Engineer: The target is putidaredoxin from Alphaproteobacteria: MNLEKMLTVIFKFSNKVEKCLVNEGHTILEVARQKNIDIEGSCDGSLACSTCHVLVEEKWLDKIVPANNEEKEMLGLLPDLKNNSRLGCQLKLTKSLDGIKIIIPDNE

The starting nanobody, numbered sequentially along its chain, is: QVQLQESGGGLVQAGGSLRLSCAASGSIAKKYAITWYRQAPGKQREWVATMLSSGRTRYASSVEGRFTLSRDNAKNTVYLQMNSLKPEDTAVYYCNLDQRGRMYWGQGTQVTVSS

Structure prediction before any mutation:
């Protein structure tokens, strides 16, 4: 038992997988920055840009808070938008998401 | 291949108003978002306001009710009307454009509010 609960976040790239052990309460973007995972995020989570685009493995979609209208509009700027596209700055981690897989889109 | 030029900054007394412009040129997509940030000396860059591609606007709590975004789509220009200015609004204001997952930045315009 501990007073702080950690969870595993899995980042999947086209050629590698990185597992990170992190505290709940951070966003995917914050975790990526803490762990040097290569995700853009130029607006620092202000929901003012689309650069932190990630894909959430579909089995997790029912467990995360759905994108609000502002996030959906920002996602709409993306040429490669998919059903499971989210902005990493808007995905707050809770312990119910232990093992969540986040797919990093290829830029090329 | 996108250029942003801010203008409209200057010196104004507290309680006054200024209107900033962010003019975008180059290869501008049909859908884009425009954001204003500001940075005071020695402080981190602060988000101020965003106009989404639909024209819907969002404001930081520190400026809501005092600042208003508007857009002229024909000129690819977004305006920030700043009313009831306070000394704490003093900063360099930068506009930013996001299109197709890429961000472009202007060089900034100085706003100075004297008491």
């Amino acid at each position: 038992m501990n007073l702080e609960k950690m969870l595993t976040v899995i980042f999947k790239f086209s050629n590698k997988v990185e597992k990170c052990l992190v505290n709940e309460g951070h966003t995917i973007l914050e975790v990526a920055r803490q762990k040097n995972i290569d995700i853009e995020g130029s607006c620092d989570g202000s929901l003012a840009c689309s650069t932190c685009h990630v894909l959430v493995e579909e089995k997790w979609l029912d467990k995360i808070v759905p994108a609000n209208n502002e996030e959906k509009e920002m996602l709409g700027l993306l040429p490669d938008l998919k059903n499971n596209s989210r902005l990493g700055c808007q995905l707050k981690l809770t312990k119910s998401l232990d093992g969540i897989k986040i797919i990093i889109p290829d830029n090329e | 291949q996108v250029q942003l030029q801010e203008s409209g900054g200057g010196l104004v007394q507290a309680g006054g108003s200024l209107r900033l412009s962010c003019a975008a040129s180059g290869s501008i997509a049909k859908k884009y978002a425009i954001t204003w940030y500001r940075q005071a000396p020695g402080k981190q860059r602060e988000w101020v306001a965003t106009m989404l591609s639909s024209g819907r606007t969002r404001y930081a709590s520190s400026v809501e009710g005092r600042f208003t975004l508007s857009r002229d789509n024909a000129k690819n220009t977004v305006y920030l009307q700043m009313n009831s200015l306070k000394p704490e609004d003093t900063a360099v204001y930068y506009c930013n454009l996001d299109q197709r997952g890429r961000m472009y930045w202007g060089q900034g315009t100085q706003v100075t509010v004297s008491s």

Analyst: All structures here are modelled, and their effects on binding are computed rather than measured.

Engineer: First comes A33K+R56Q. Ala33 in the binder's CDR1 packs against the target's Met74, while Arg56 in CDR2 forms salt bridges to its Glu70 and Glu73. Is this variant at least as good as the start?

Analyst: No, it is predicted to fall far short, and no reliable complex emerges. Lysine may crowd a snug hydrophobic spot, and glutamine cannot balance the glutamates' charge. Either could be responsible.

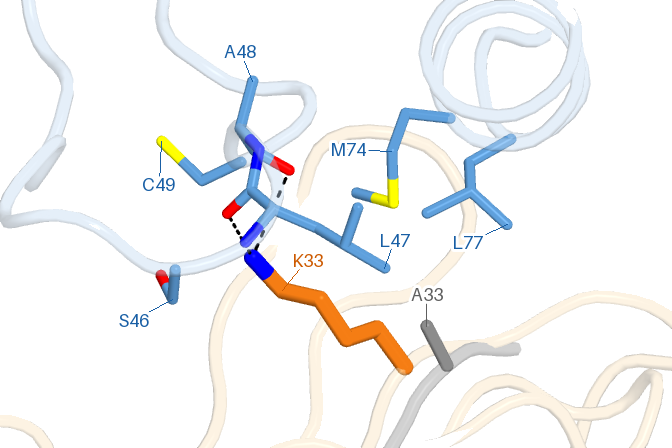
A33K near the target's Ala48, Met74 and Leu77, with the old side chain gray, the new one orange and target residues blue. These views use one predicted model apiece and draw its polar contacts as dashes; the text goes by what most predictions agree on, which may be fewer bonds.

Engineer: Would T35L+R100F outcompete the start? Thr35 in CDR1 touches the target's Ala48 and hydrogen-bonds to its backbone; Arg100 in CDR3 makes a backbone-to-backbone bond with the target's Leu77.

Analyst: No, it would plausibly lose badly, with no convincing placement. Phenylalanine can still offer a backbone bond, so I suspect the bulkier leucine, which lacks threonine's hydroxyl.

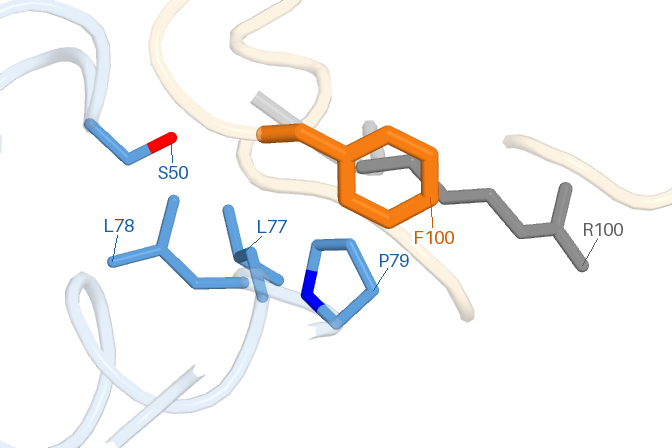
R100F overlaid on the starting pose, near the target's Leu77 and Pro79.

Engineer: What would you expect from D98E+M103Q in CDR3? Asp98 hydrogen-bonds to the target's Ser50 and touches Leu77; Met103 lies against its Ser42, Cys49 and Thr51.

Analyst: Expect stronger binding, probably, so this becomes the current lead. Glu98 keeps the Ser50 bonds and adds packing on the target's Cys49 and Ser50, while Gln103 retains only Thr51. The binder's Gly101 gains a backbone bond to Leu77, though Ala33, Thr35 and Leu52 lose some packing. Glutamate's extra reach may seat the loop better, but the credit belongs to the pair.

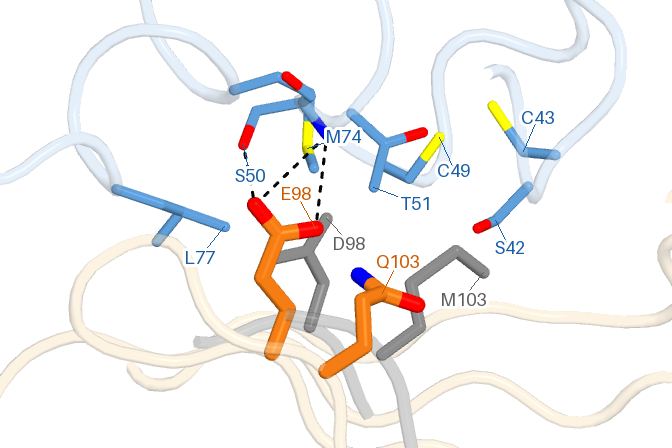
D98E+M103Q beside the target's Ser42, Cys49, Ser50, Thr51 and Leu77.

Engineer: Does I34M+R100Y measure up to the current lead? Ile34 in CDR1 has no stable target contact, and Arg100 now just grazes the target's Leu77 and Pro79.

Analyst: Yes, it is predicted to match it, so the lead stays. Met34 also makes no steady contact, Tyr100 bonds to Leu77 backbone to backbone, and Thr35 loses its hydrogen bond. Position 100 may be tolerant because its main chain does the work.

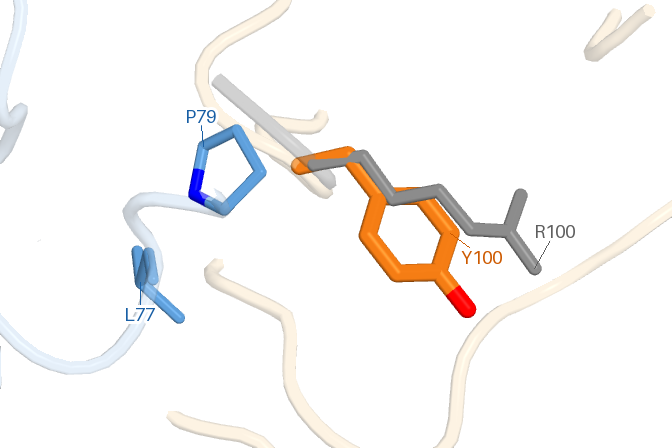
R100Y beside the target's Leu77 and Pro79.

Engineer: Would Y32M+E98G beat the lead? Tyr32 in CDR1 brushes the target's Leu77, while Glu98 contacts its Cys49, Ser50 and Leu77.

Analyst: No, it would plausibly lose heavily; the model cannot place it confidently. Glycine removes the side chain that grips Ser50 and loosens the loop, which seems the likelier cause.

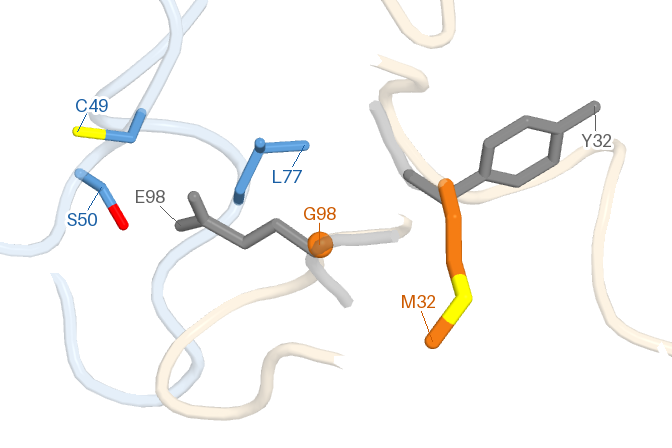
Y32M+E98G overlaid on the lead's pose, near the target's Cys49, Ser50 and Leu77.

Engineer: What should happen with T35F+E98K? Thr35 bonds to the backbone of the target's Ala48, and Glu98 to its Ser50.

Analyst: Expect much weaker binding, with no dependable pose. The ring may not fit beside Ala48, and lysine reverses the charge and cannot accept hydrogen bonds as glutamate does.

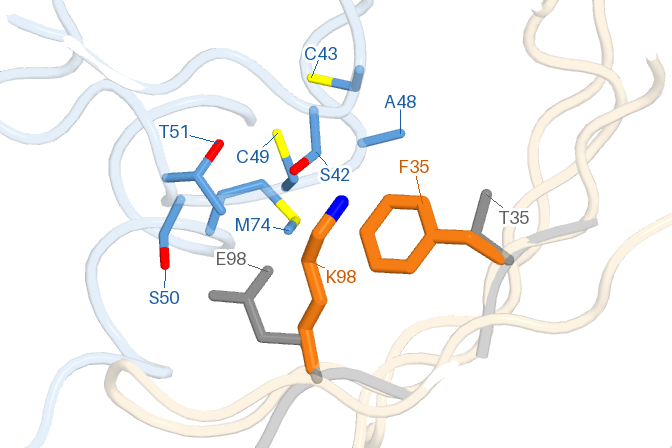
T35F+E98K overlaid on the lead's pose, near the target's Ala48, Cys49 and Ser50.

Engineer: Does K31V+R56I clear the bar? Lys31 in CDR1 skims the target's Gly76 and Leu77; Arg56 pairs with its Glu70 and Glu73.

Analyst: No, it is predicted to fall short. Val31 packs against Leu77 and the binder's Leu52 reaches the target's Met74, but Ile56 hardly reaches Glu73. The added hydrophobic contact probably cannot repay the lost salt bridges.

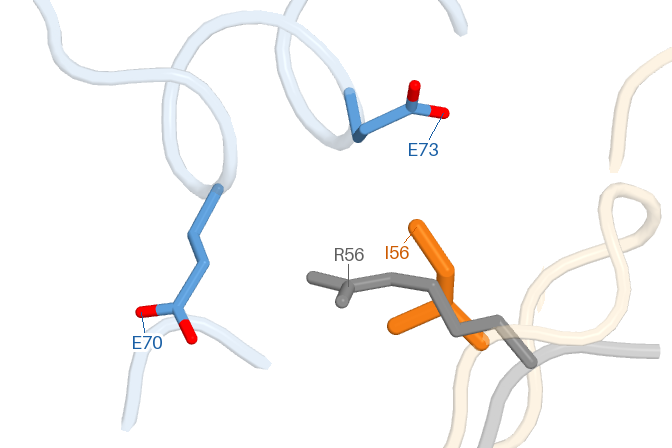
R56I opposite the target's Glu70 and Glu73.

Engineer: Would K30E+L52F outcompete the lead? Lys30 in CDR1 makes no lasting contact, and Leu52 in CDR2 rests on the target's Glu73.

Analyst: Plausibly not; they look evenly matched, and the lead stands. Glu30 makes no lasting contact either. Phe52 adds the target's Met74, and the binder's Ser54 gains a bond to Glu73, but Thr35 loses its own to Ala48. These changes may cancel.

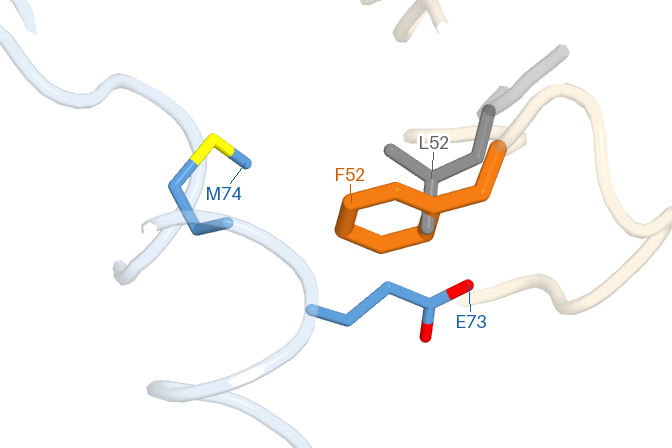
L52F beside the target's Glu73 and Met74.

Engineer: What do you expect of E98H+G101W? Glu98 holds the target's Ser50 and packs on Cys49 and Leu77; Gly101 in CDR3 bonds to that leucine's backbone.

Analyst: Weaker binding, likely. His98 keeps the Ser50 hydrogen bonds and Cys49 contact but no longer packs on Ser50 or Leu77. Trp101 trades its backbone bond for the target's Pro79, Asn107 and Glu108. The binder's Tyr37 and Trp47 also lose contacts, suggesting a less favorable seating.

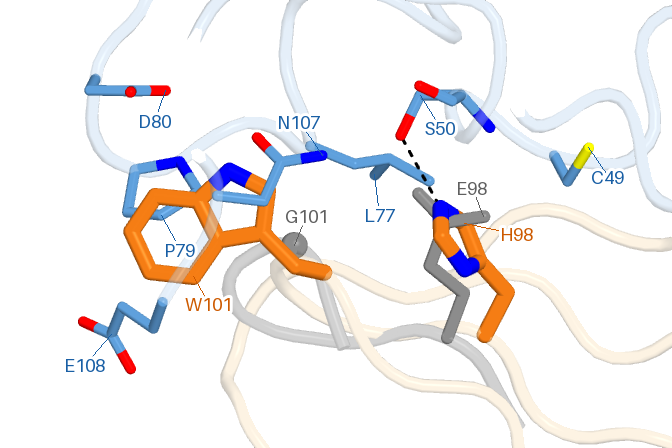
E98H+G101W among the target's Cys49, Ser50, Leu77, Pro79, Asn107 and Glu108.

Engineer: Is R58D+Q103L at least the lead's equal? Arg58 in CDR2 bonds to the backbone of the target's Ser46 and Leu47, and Gln103 touches its Thr51.

Analyst: No, it is predicted to be far worse, without a credible complex. Aspartate cannot donate to backbone carbonyls and may be repelled by the target's Glu70. Leu103's share is unclear.

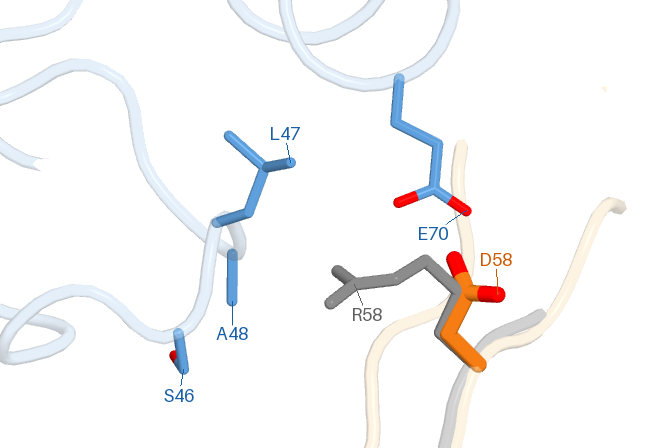
R58D overlaid on the lead's pose, near the target's Ser46, Leu47 and Glu70.

Engineer: Would Y32K+T35P win against the lead? Tyr32 lightly touches the target's Leu77, and Thr35 bonds to its Ala48.

Analyst: No, it would plausibly lose by a wide margin, finding no settled position. Proline removes the hydroxyl and may distort the binder's strand, though losing Tyr32 could matter too.

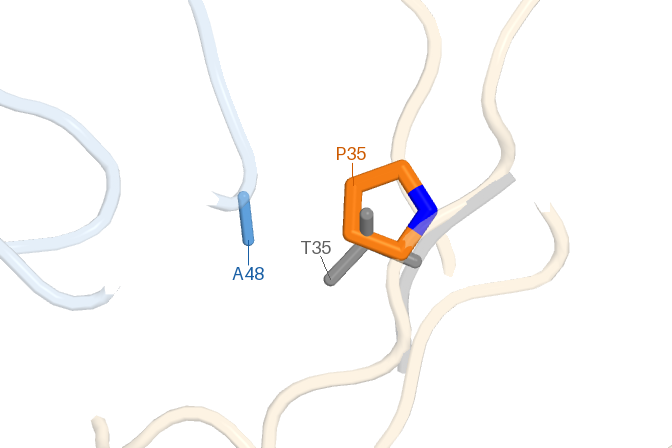
T35P overlaid on the lead's pose, beside the target's Ala48.

Engineer: What would L52T+R100I do? Leu52 packs against the target's Glu73, and Arg100 grazes its Leu77 and Pro79.

Analyst: Expect roughly unchanged binding, so neither mutation is kept. Thr52 and the binder's Ser54 gain hydrogen bonds to Glu73, and Ile100 bonds to Leu77 through its backbone. Framework Arg45 loses its bond to the target's Ser42, perhaps offsetting the gains.

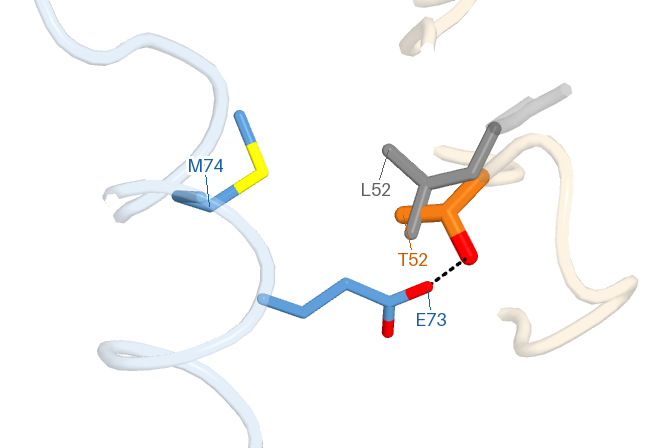
L52T beside the target's Glu73 and Met74.

Engineer: Does K31F+Q103M hold level with the lead? Lys31 skims the target's Gly76 and Leu77, while Gln103 rests on its Thr51.

Analyst: No, the prediction puts it behind. Phe31 only brushes Leu77, the restored Met103 touches the target's Ser42 and Thr51, and Thr35 loses its hydrogen bond. Equally ranked variants lose that bond too, so the contacts leave this drop unexplained.

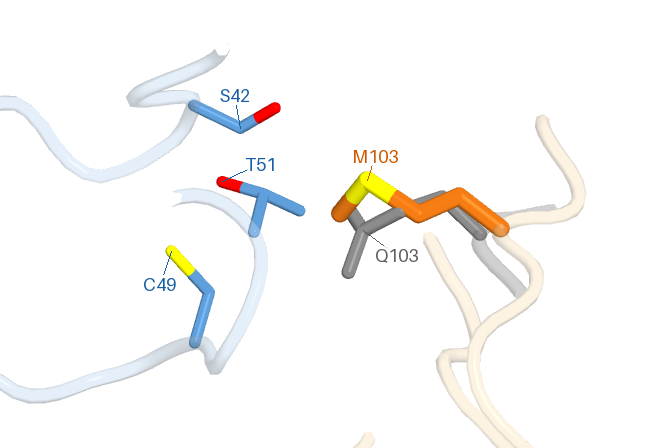
Q103M near the target's Ser42, Cys49 and Thr51.

Engineer: Would T35Y+Q103V outcompete the lead? The old residues meet the target's Ala48 and Thr51, respectively.

Analyst: No, it would plausibly trail far behind, with no trustworthy pose. Tyrosine has a hydroxyl, but on a ring probably too large for this site. The shorter Val103 may also contribute.

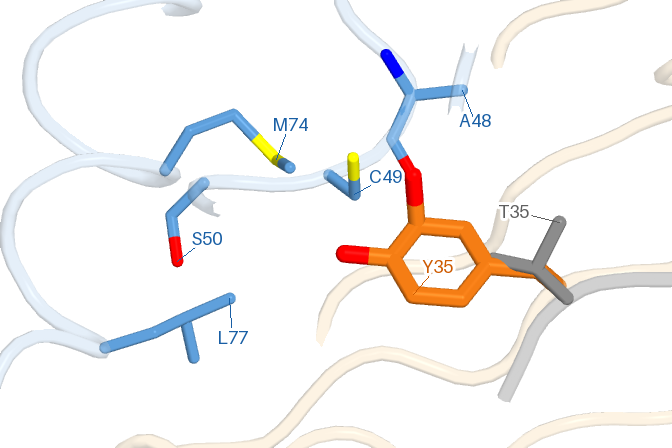
T35Y near the target's Ala48, Cys49, Ser50 and Met74.

Engineer: What would you expect from T50Y+E98F? The binder's Thr50 in CDR2 just reaches the target's Ala48, and Glu98 hydrogen-bonds to the target's Ser50.

Analyst: Much weaker binding, likely, and the placement is uncertain. Phenylalanine has no polar group to offer Ser50, and both rings may crowd the same target loop.

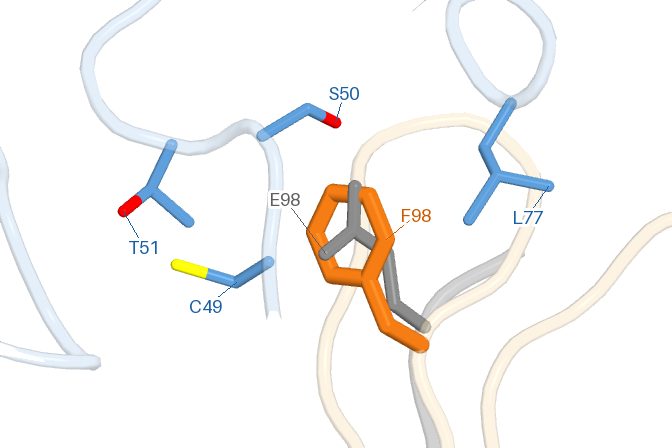
E98F beside the target's Cys49, Ser50, Thr51 and Leu77.

Engineer: Does A29S+L52Y meet the lead's standard? Ala29 in CDR1 has no steady contact, and Leu52 packs on the target's Glu73.

Analyst: Yes, and it is predicted to surpass it, becoming the current lead. Tyr52 spans the target's Leu47, Glu70, Glu73 and Met74 and hydrogen-bonds to the Leu47 backbone. The binder's Ala33 and Thr35 regain packing, though Arg56 loses its bridge to Glu73 and Arg58 its bond to Leu47. Ser29 makes no steady contact and the Phe52 variant only tied, so tyrosine's hydroxyl may be the difference, although no variant isolates it.

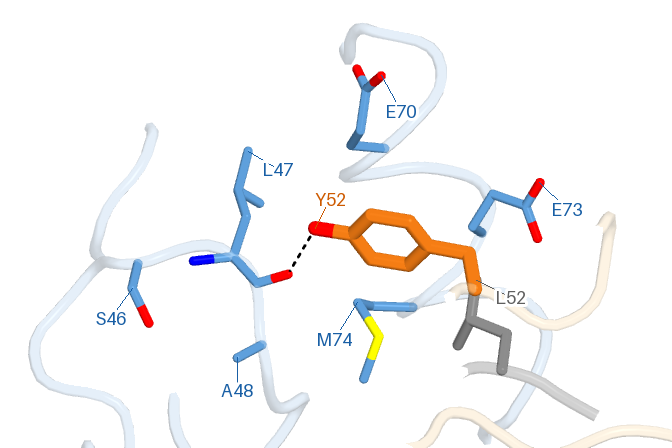
L52Y among the target's Leu47, Glu70, Glu73 and Met74.

Engineer: Would T35D+Q103T beat this lead? Thr35 now packs against the target's Ala48, while Gln103 bonds to its Ser42 and touches Thr51.

Analyst: No, it would plausibly lose badly; no clear binding mode appears. Aspartate may bury a charge against Ala48, and threonine may be too short to reach Ser42.

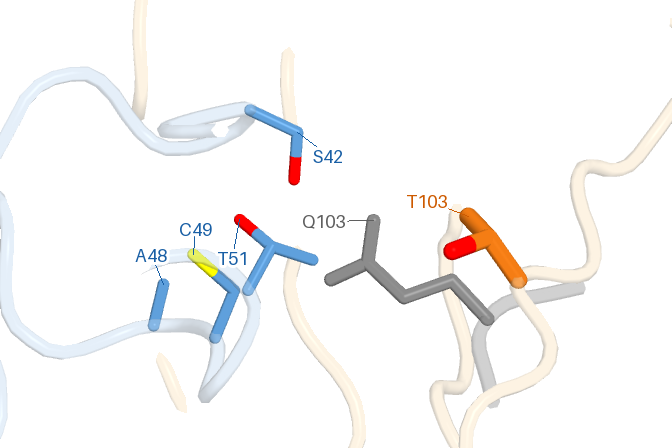
Q103T overlaid on the lead's pose, near the target's Ser42 and Thr51.

Engineer: What follows from A33L+R100H? Ala33 touches the target's Met74, and Arg100 bonds to the backbone of its Leu77.

Analyst: Expect much weaker binding. Leu33 contacts the target's Ala48, Met74 and Leu77, yet the binder's Thr35 and Tyr52 lose packing. His100 gives up the backbone bond and merely grazes the target's Pro79. Since position 100 tolerates other replacements, I suspect leucine wedges the surfaces apart.

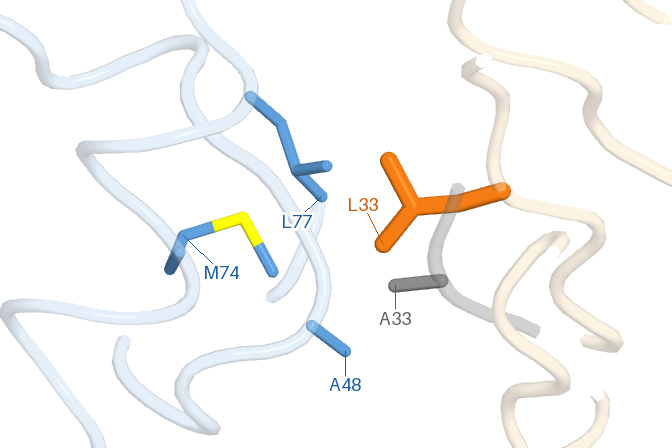
A33L against the target's Ala48, Met74 and Leu77.

Engineer: Is Y52H+S53L at least as good as the lead? Tyr52 links the target's Leu47 to its helix around Glu73, and the backbone of Ser53 in CDR2 bonds to that glutamate.

Analyst: No, it is predicted to fall far short. His52 keeps only Glu73 and Met74, Leu53 makes no stable contact, and Arg56 loses packing despite regaining its bridge to Glu73. Histidine probably cannot span the gap, and Leu53 may unsettle the loop.

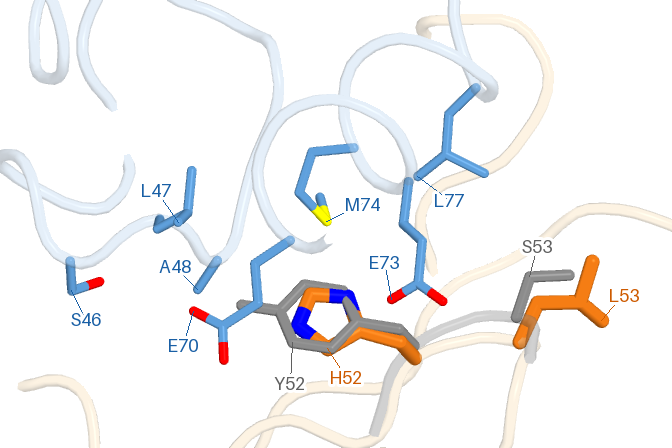
Y52H+S53L near the target's Leu47, Glu70, Glu73 and Met74.

Engineer: Which design comes out best?

Analyst: The one carrying A29S+L52Y+D98E+M103Q, predicted to be far better than the start, with moderate confidence in its interface: QVQLQESGGGLVQAGGSLRLSCAASGSISKKYAITWYRQAPGKQREWVATMYSSGRTRYASSVEGRFTLSRDNAKNTVYLQMNSLKPEDTAVYYCNLEQRGRQYWGQGTQVTVSS

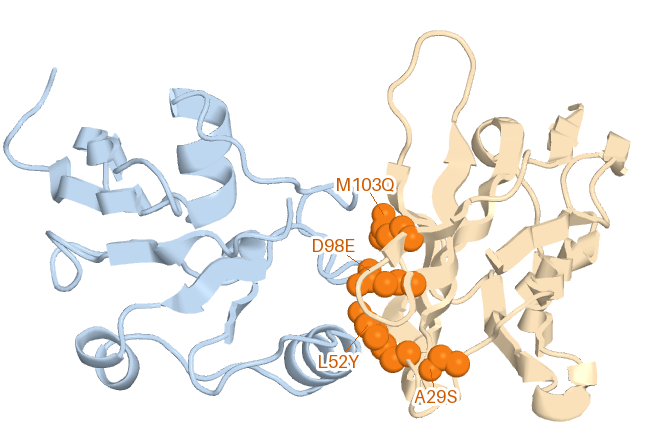
The final complex, with the target pale blue, the binder pale orange and the changed side chains as orange spheres.

Engineer: What does this target want from a binder?

Analyst: The predictions favor gripping both its Ser42–Thr51 loop and its Asn69–Leu77 helix. On the binder, that means tyrosine at 52 to bridge them, serines at 53 and 54 to bond with the target's Glu73, and arginines at 56 and 58 to meet its Glu70 and Ser46 backbone. In CDR3, they favor glutamate at 98 for the target's Ser50, glutamine at 103 for its Ser42 and Thr51, and the backbone at 100 and 101 against its Leu77.

Because mutations come in pairs, individual roles remain inferences. Still, the predictions favor keeping the binder's Ala33, Thr35 and Gly101 small, and argue against removing the positive charge at 56 or 58, or putting glycine, lysine or a ring at 98.